Mutations in a minibinder against a flavodoxin-like domain

The target is a flavodoxin-like domain-containing protein from Pseudomonadota.

Target sequence: MTSIAIFVGTESGNAQMVAEALNDELSRLEHDVEIIEDFDDGLEVLDGHEAIIISCSTHGLGELPDNIIPLHDAMKEDTPDLSAVKYGVIALGDQTYSDTFCQAGKDMDAVFTACGAKRVGVRLEVDACTQPLPDEEAIDWVKEWLDLL

The starting design is a helical minibinder of 66 residues: NMPSIYAKLARYFPGVGPDDLDRYYNAVRRLAEAQKRGASEEELEAAIAENKAAIKILREKYGIAF

Predicted complex (target, then binder):
């Protein structure tokens, strides 16, 4: 059993779908799960979490979703010590915007690593153009991620 | 049992017009079925192209992030 926070960067679309599918699967595997979608308080959301999964959409020009910008900017500016944190990244995008494919998830990955957190496994990159069921991709990924955790 | 991928899409893409949502749903189903079946390269390319077209409508007309 592991207590897992899922940080969701989106306002609508696939990142929320992924987070709910992960919640269902991780709860079925008897893990405690908390989905977090409100980051207005900045760094305080990081308190008390040792295992974090980031599920993050990418807006058209490679931009972070509006809801997760406060966390990203606070982490980049203050660089809190996250050396006790293990995390995973599910980066969503689509190749119709190939220059900025999954850029928001990459930016979140970079800022967690810069704060000393340890990424477990590979960053999952899901292309809506060729991988139409991102929840199924995430469920396969999380089973491997748990074994590496 | 499928509570359905359509019901899920409608919940997570609110405000999308029914024809545009239907197109995206059908594109998703077509591509997923073709992949599961191990369809020919030509059929997969056609299914991917339709998925891209449906995605482009959702992004440009409704501002949807994926």
């Amino acid at each position: 059993m592991t207590s897992i926070a899922i940080f969701v960067g989106t306002e609508s679309g696939n990142a929320q779908m992924v987070a709910e599918a992960l919640n269902d699967e991780l709860s079925r595997l008897e893990h405690d799960v908390e989905i977090i979608e409100d980051f207005d308080d900045g760094l305080e959301v990081l308190d008390g979490h040792e295992a974090i999964i980031i599920s993050c959409s990418t807006h058209g020009l490679g931009e972070l979703p509006d809801n997760i910008i406060p966390l990203h900017d606070a982490m980049k500016e203050d660089t809190p010590d996250l050396s006790a944190v293990k995390y995973g990244v599910i980066a969503l995008g689509d190749q119709t915007y190939s220059d900025t494919f999954c850029q928001a998830g990459k930016d979140m990955d970079a800022v967690f690593t810069a704060c000393g957190a340890k990424r477990v496994g590979v960053r999952l990159e899901v292309d809506a153009c060729t991988q139409p069921l991102p929840d199924e991709e995430a469920i396969d990924w999380v089973k491997e991620w748990l074994d590496l955790l | 049992n499928m509570p359905s991928i359509y019901a899920k899409l409608a919940r997570y893409f609110p405000g999308v017009g029914p024809d545009d949502l239907d197109r995206y749903y059908n594109a998703v189903r077509r591509l997923a079925e073709a992949q599961k079946r191990g369809a020919s390269e030509e059929e997969l390319e056609a299914a991917i192209a339709e998925n891209k077209a449906a995605i482009k409508i959702l992004r440009e007309k409704y501002g949807i992030a994926f």

The site spans target loops around G13, H59, D94 and T130, together with helical residues including M17, E20 and D135. All structures here are predictions, and each effect reflects a model's assessment of the interface, not a measurement. Each candidate is built on and compared with the current lead, initially the starting design. Mutations are always in the binder.

The first candidate carries Y12H. In helix 1, Y12 lies against target Q16, M17 and E20, with a hydrogen bond to E20 and a backbone one to G13. It ranks far lower, and the model cannot place it reliably. A smaller, more polar ring probably covers this stretch of target helix poorly.

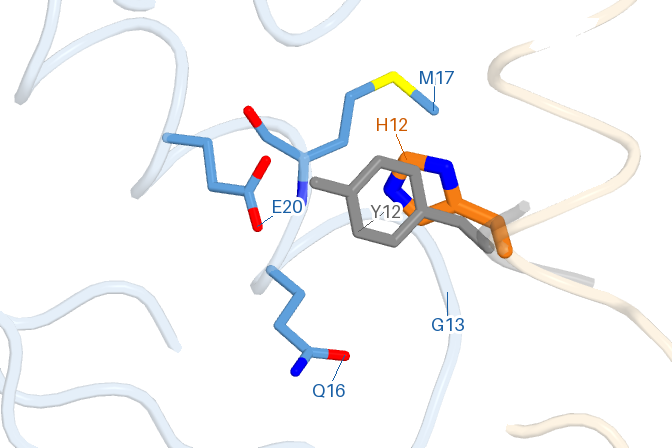
Y12H overlaid on the lead's pose near target G13, Q16, M17 and E20, with the old side chain gray, the new one orange and target residues blue. Dashes in these pictures mark polar contacts in a single prediction; the description keeps to bonds found in a majority of the models.

K52L replaces a helix 3 lysine that rests against target T96 and C129. The mutation is predicted to be neutral and is not kept. Leucine touches the same two residues, suggesting that the lysine's hydrocarbon stem matters more here than its charge.

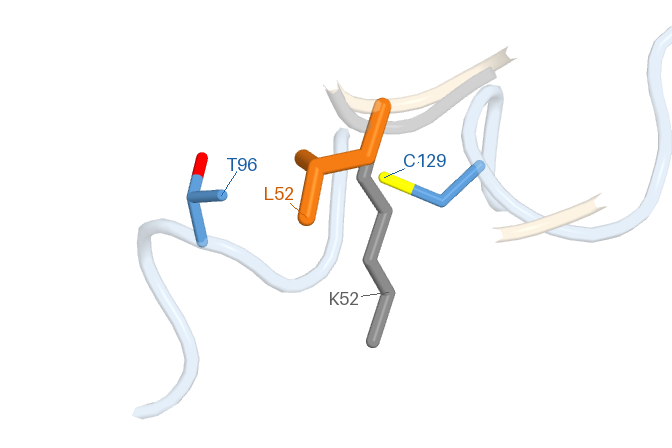
K52L beside target T96 and C129.

I48L alters the helix 3 side chain that meets target T130. The calculation strongly disfavors it and gives no dependable binding mode. Since the two residues are isomers, the likely issue is shape: isoleucine branches closer to the backbone.

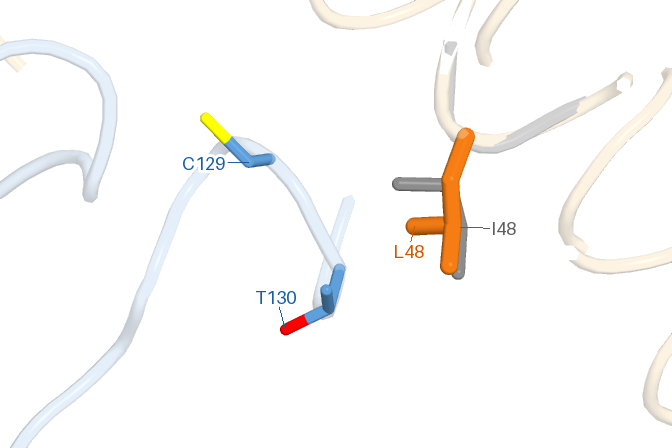
I48L overlaid on the lead's pose, with target C129 and T130.

R11Q and I48F come together, changing the helix 1 arginine that forms a salt bridge with target E20 and the isoleucine against target T130. Predicted binding is sharply reduced, and the docking is uncertain. Either the lost charge or the bulky ring could be responsible.

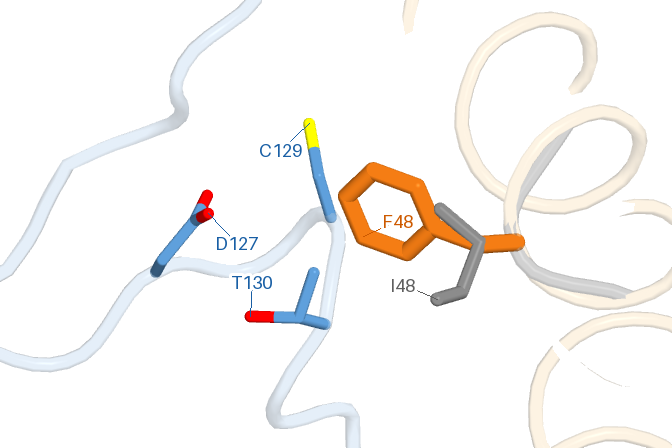
I48F overlaid on the lead's pose, with target D127, C129 and T130.

K8L changes a helix 1 lysine that lies along target M17 and pairs with target D135. Predicted binding is improved, and this becomes the current lead. Leucine keeps the M17 contact but has no charge for D135. Elsewhere, binder F66 gains a backbone hydrogen bond to target T58, while binder R11 and K52 lose contact with target E20 and T96. A nonpolar neighbor may suit methionine, though these shifts leave the cause unclear.

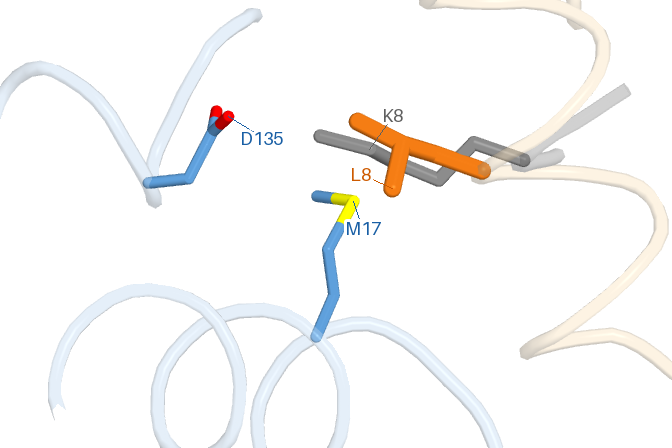
K8L with target M17 and D135.

K52Y and I55L both fall in helix 3. In the current lead, K52 hydrogen-bonds to target Q95 and touches C129, while I55 sits against target A128 and C129. The pair is predicted to be strongly deleterious. Tyrosine contacts T96 in place of Q95 and C129, leucine keeps both of the isoleucine's partners, and new contacts appear elsewhere. The larger ring or the altered branching may disturb the fit against these loops.

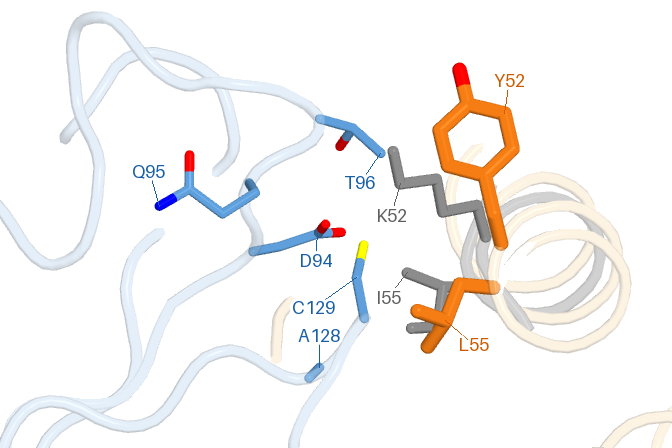
K52Y and I55L among target D94, Q95, T96, A128 and C129.

The next candidate combines L31A and I64T. L31, in helix 2, covers target T130 and P132, whereas I64, in the C-terminal loop, only grazes target S12. It falls far below the lead, with no trustworthy placement. Trimming the leucine plausibly removes useful nonpolar surface, but I64T may contribute.

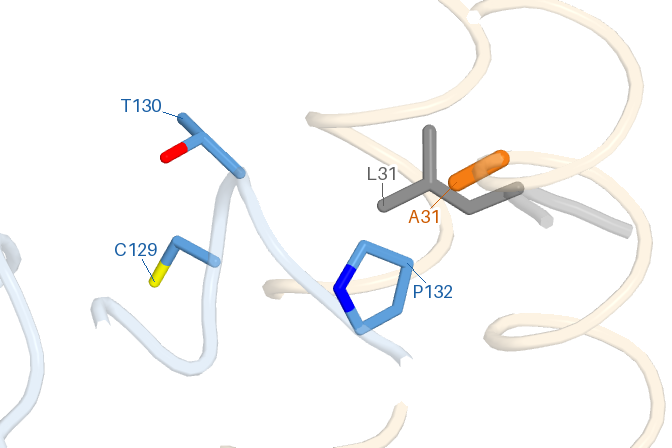
L31A near target C129, T130 and P132.

I48A shortens the side chain against target T130, and G63A adds a methyl to a loop residue that brushes target H59. This candidate ranks lower. A48 loses T130 and only just reaches C129, while A63 stays marginal to H59. The lost contact fits a need for isoleucine's shape, although replacing a flexible glycine could also carry a cost.

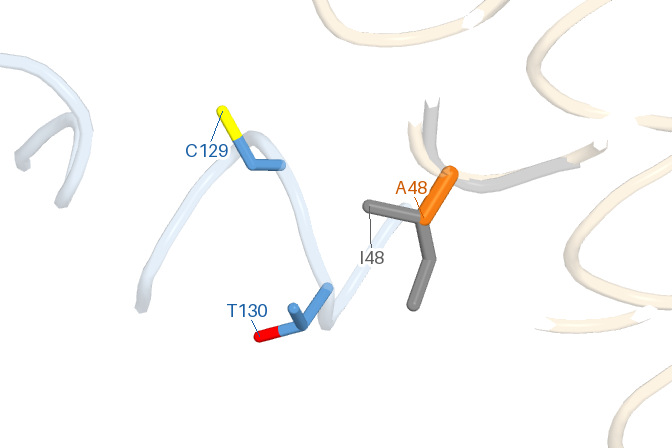
I48A with target C129 and T130.

S4E changes a helix 1 residue with no persistent target contact, and A65S changes a loop alanine next to target H59. Predicted binding is essentially unchanged, so neither is carried forward. E4 also finds no steady partner. S65 stays against H59 and hydrogen-bonds to target T10 and S57, perhaps only repaying the cost of taking its hydroxyl out of water.

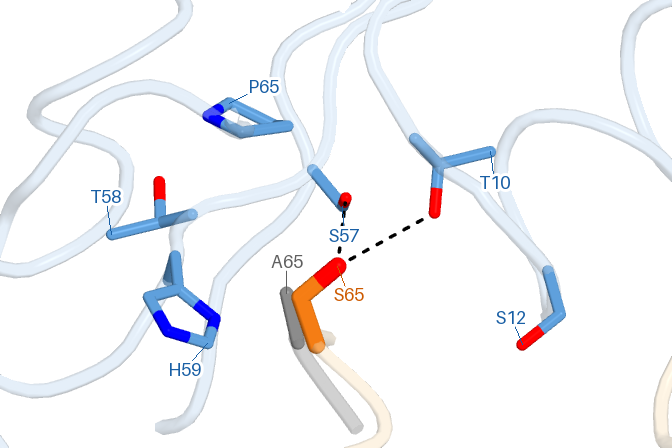
A65S among target T10, S12, S57, T58, H59 and P65.

L9Y and Y12F are both in helix 1. L9 has no regular partner on the target, while Y12 lies across target Q16, M17 and E20 and bonds to G13 through its backbone. The calculation favors the pair, which joins K8L in the current lead. F12 preserves those contacts, so the hydroxyl appears dispensable. Y9 now reaches M17 as binder L8 leaves it, and binder R11 regains its salt bridge to E20. Two aromatic rings may enclose the methionine well, but their separate effects are unknown.

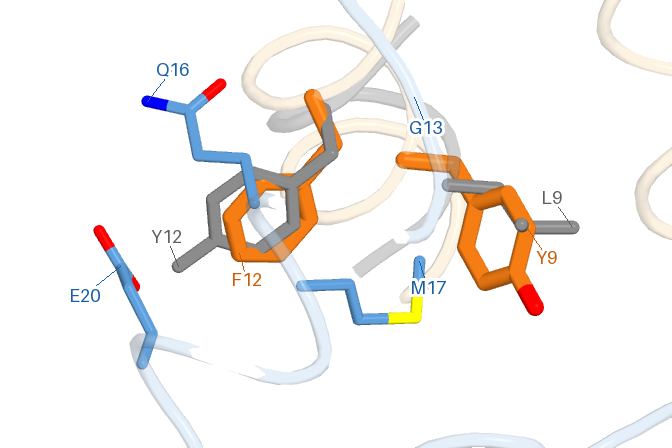
L9Y and Y12F with target G13, Q16, M17 and E20.

R11K and F66H alter the arginine paired with target E20 and the terminal phenylalanine, which touches target A128 and makes backbone hydrogen bonds to T58 and G93. Predicted binding is reduced. K11 keeps the salt bridge and H66 keeps T58 and A128, but the G93 bond disappears, as does the bond from binder K52 to target Q95. A more polar terminal ring may sit less well, though the lysine cannot be ruled out.

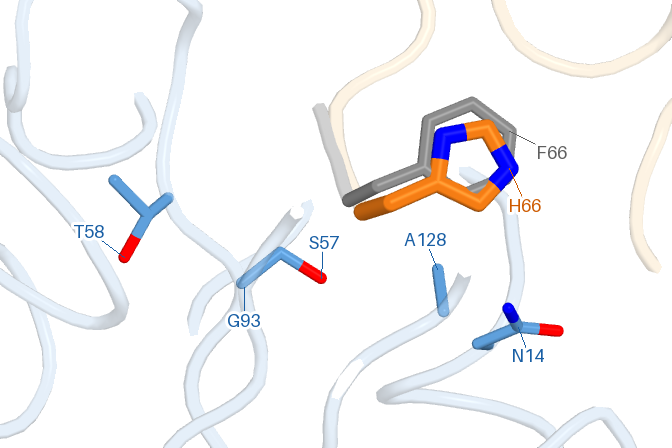
F66H among target N14, S57, T58, G93 and A128.

L8K restores the original lysine where leucine now lacks a steady target contact, and R11Y replaces the arginine bridging to target E20. The combination is predicted to be beneficial and becomes the current lead. K8 recovers its contact with target M17 and its salt bridge to D135, while Y11 hydrogen-bonds to E20. With Y9 present to cover M17, a charge at position 8 may be more useful than before, or the gain may come from Y11.

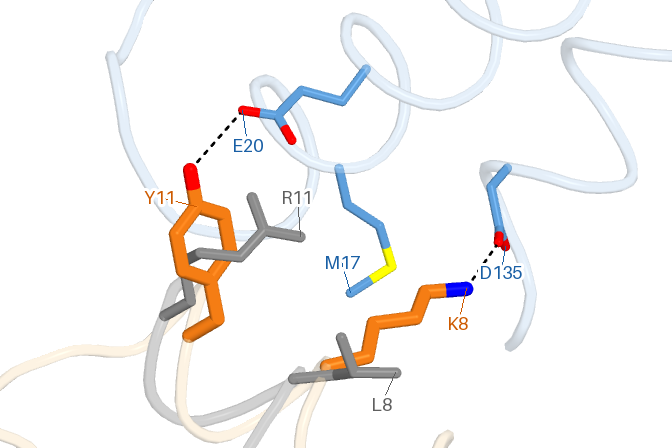
L8K and R11Y with target M17, E20 and D135.

L31S puts a small polar residue in place of the leucine covering target T130 and P132. It ranks much lower. Serine hardly reaches P132, and binder N51 and K52 lose their hydrogen bonds to target A128 and Q95. This single mutation suggests that the leucine's nonpolar bulk also helps keep helix 3 seated.

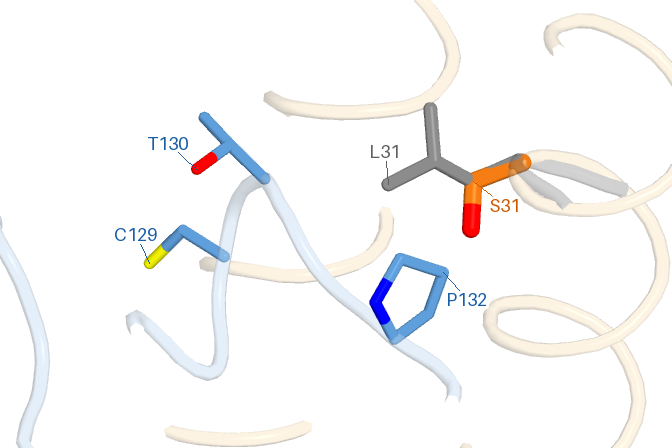
L31S with target C129, T130 and P132.

F13Y adds a hydroxyl to the ring just after helix 1 that rests on target G13. Predicted binding drops steeply. The tyrosine keeps that contact and gains hydrogen bonds to target G13 and N14. However, binder Y24 loses its own bond to N14, and binder K52 and A65 lose target Q95 and S57. The hydroxyl seems to displace existing interactions.

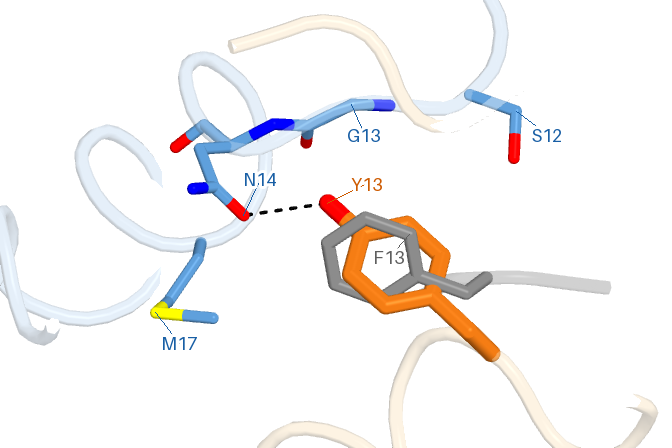
F13Y beside target S12, G13, N14 and M17.

I55T and A65L change the isoleucine against target A128 and C129 and the alanine against target S57 and H59. The pair is heavily disfavored by the calculation. T55 has no stable target contact. L65 adds target E11, S12 and P65 as neighbors, yet binder Y11, Y24 and K52 all lose hydrogen bonds to the target. A bulky residue in the loop may shift the binder, and the weakened helix 3 contact could matter as much.

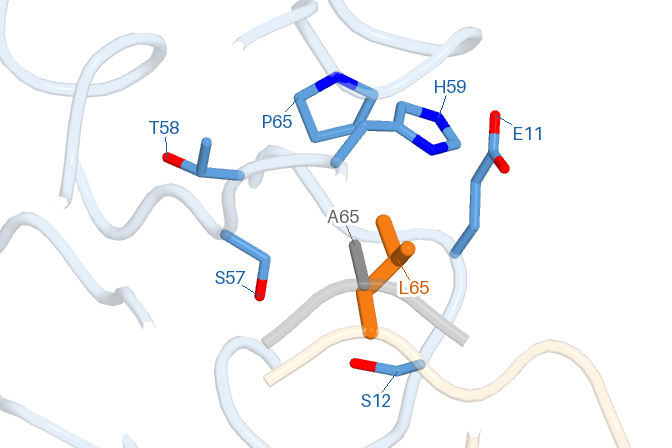
A65L among target E11, S12, S57, T58, H59 and P65.

A65V changes that same alanine, next to target S57 and H59, on its own. Predicted binding is reduced, even though valine keeps both neighbors and adds target T58. The contacts do not explain the drop, but limited room would fit the results with serine, valine and leucine.

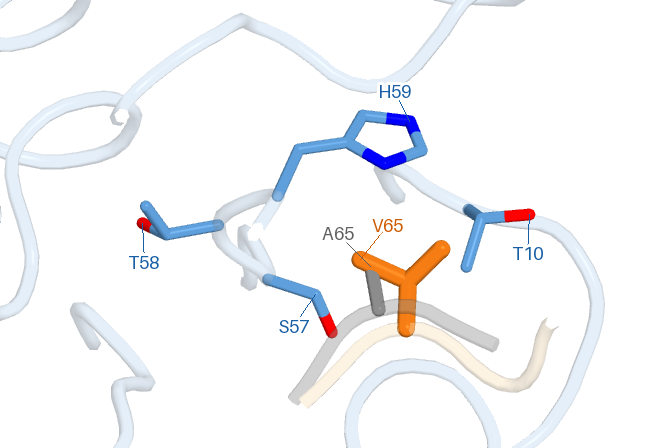
A65V with target T10, S57, T58 and H59.

The best design overall is the lead produced by L8K and R11Y. It has a confidently modelled interface and ranks far above the start. With position 8 back to lysine, its net mutations are L9Y, R11Y and Y12F.

Final sequence: NMPSIYAKYAYFFPGVGPDDLDRYYNAVRRLAEAQKRGASEEELEAAIAENKAAIKILREKYGIAF

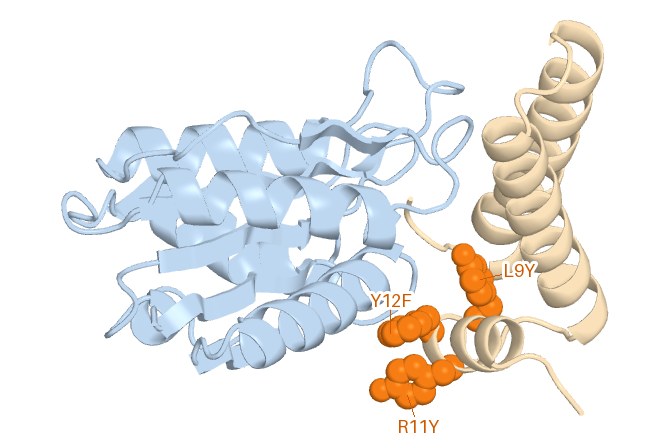
The final complex, with the target pale blue, the binder pale orange and side chains that differ from the start as orange spheres.

For this target, the predictions favor an aromatic face on binder helix 1, with Y9 and F12 around target M17, Y11 bonded to target E20, and plain phenylalanine at position 13. Lysine at position 8 pairs with target D135 in that setting, although leucine is favored in the starting background. The target loop from A128 to P132 is best met by branched nonpolar residues: L31 and I48, each supported by a single mutation, and probably I55. Binder Q35 and N51 hydrogen-bond to that loop's backbone and R59 pairs with target D94, but these three are untested. Position 52 accepts lysine or leucine, and the tail does best with a small residue at 65 and probably phenylalanine at 66.

The calculations argue against histidine at 12, tyrosine at 13, shrinking L31, replacing I48, and anything bulkier than serine at 65. They also caution against choosing a mutation only for its added hydrogen bonds or neighbors, since these can come at the expense of contacts elsewhere.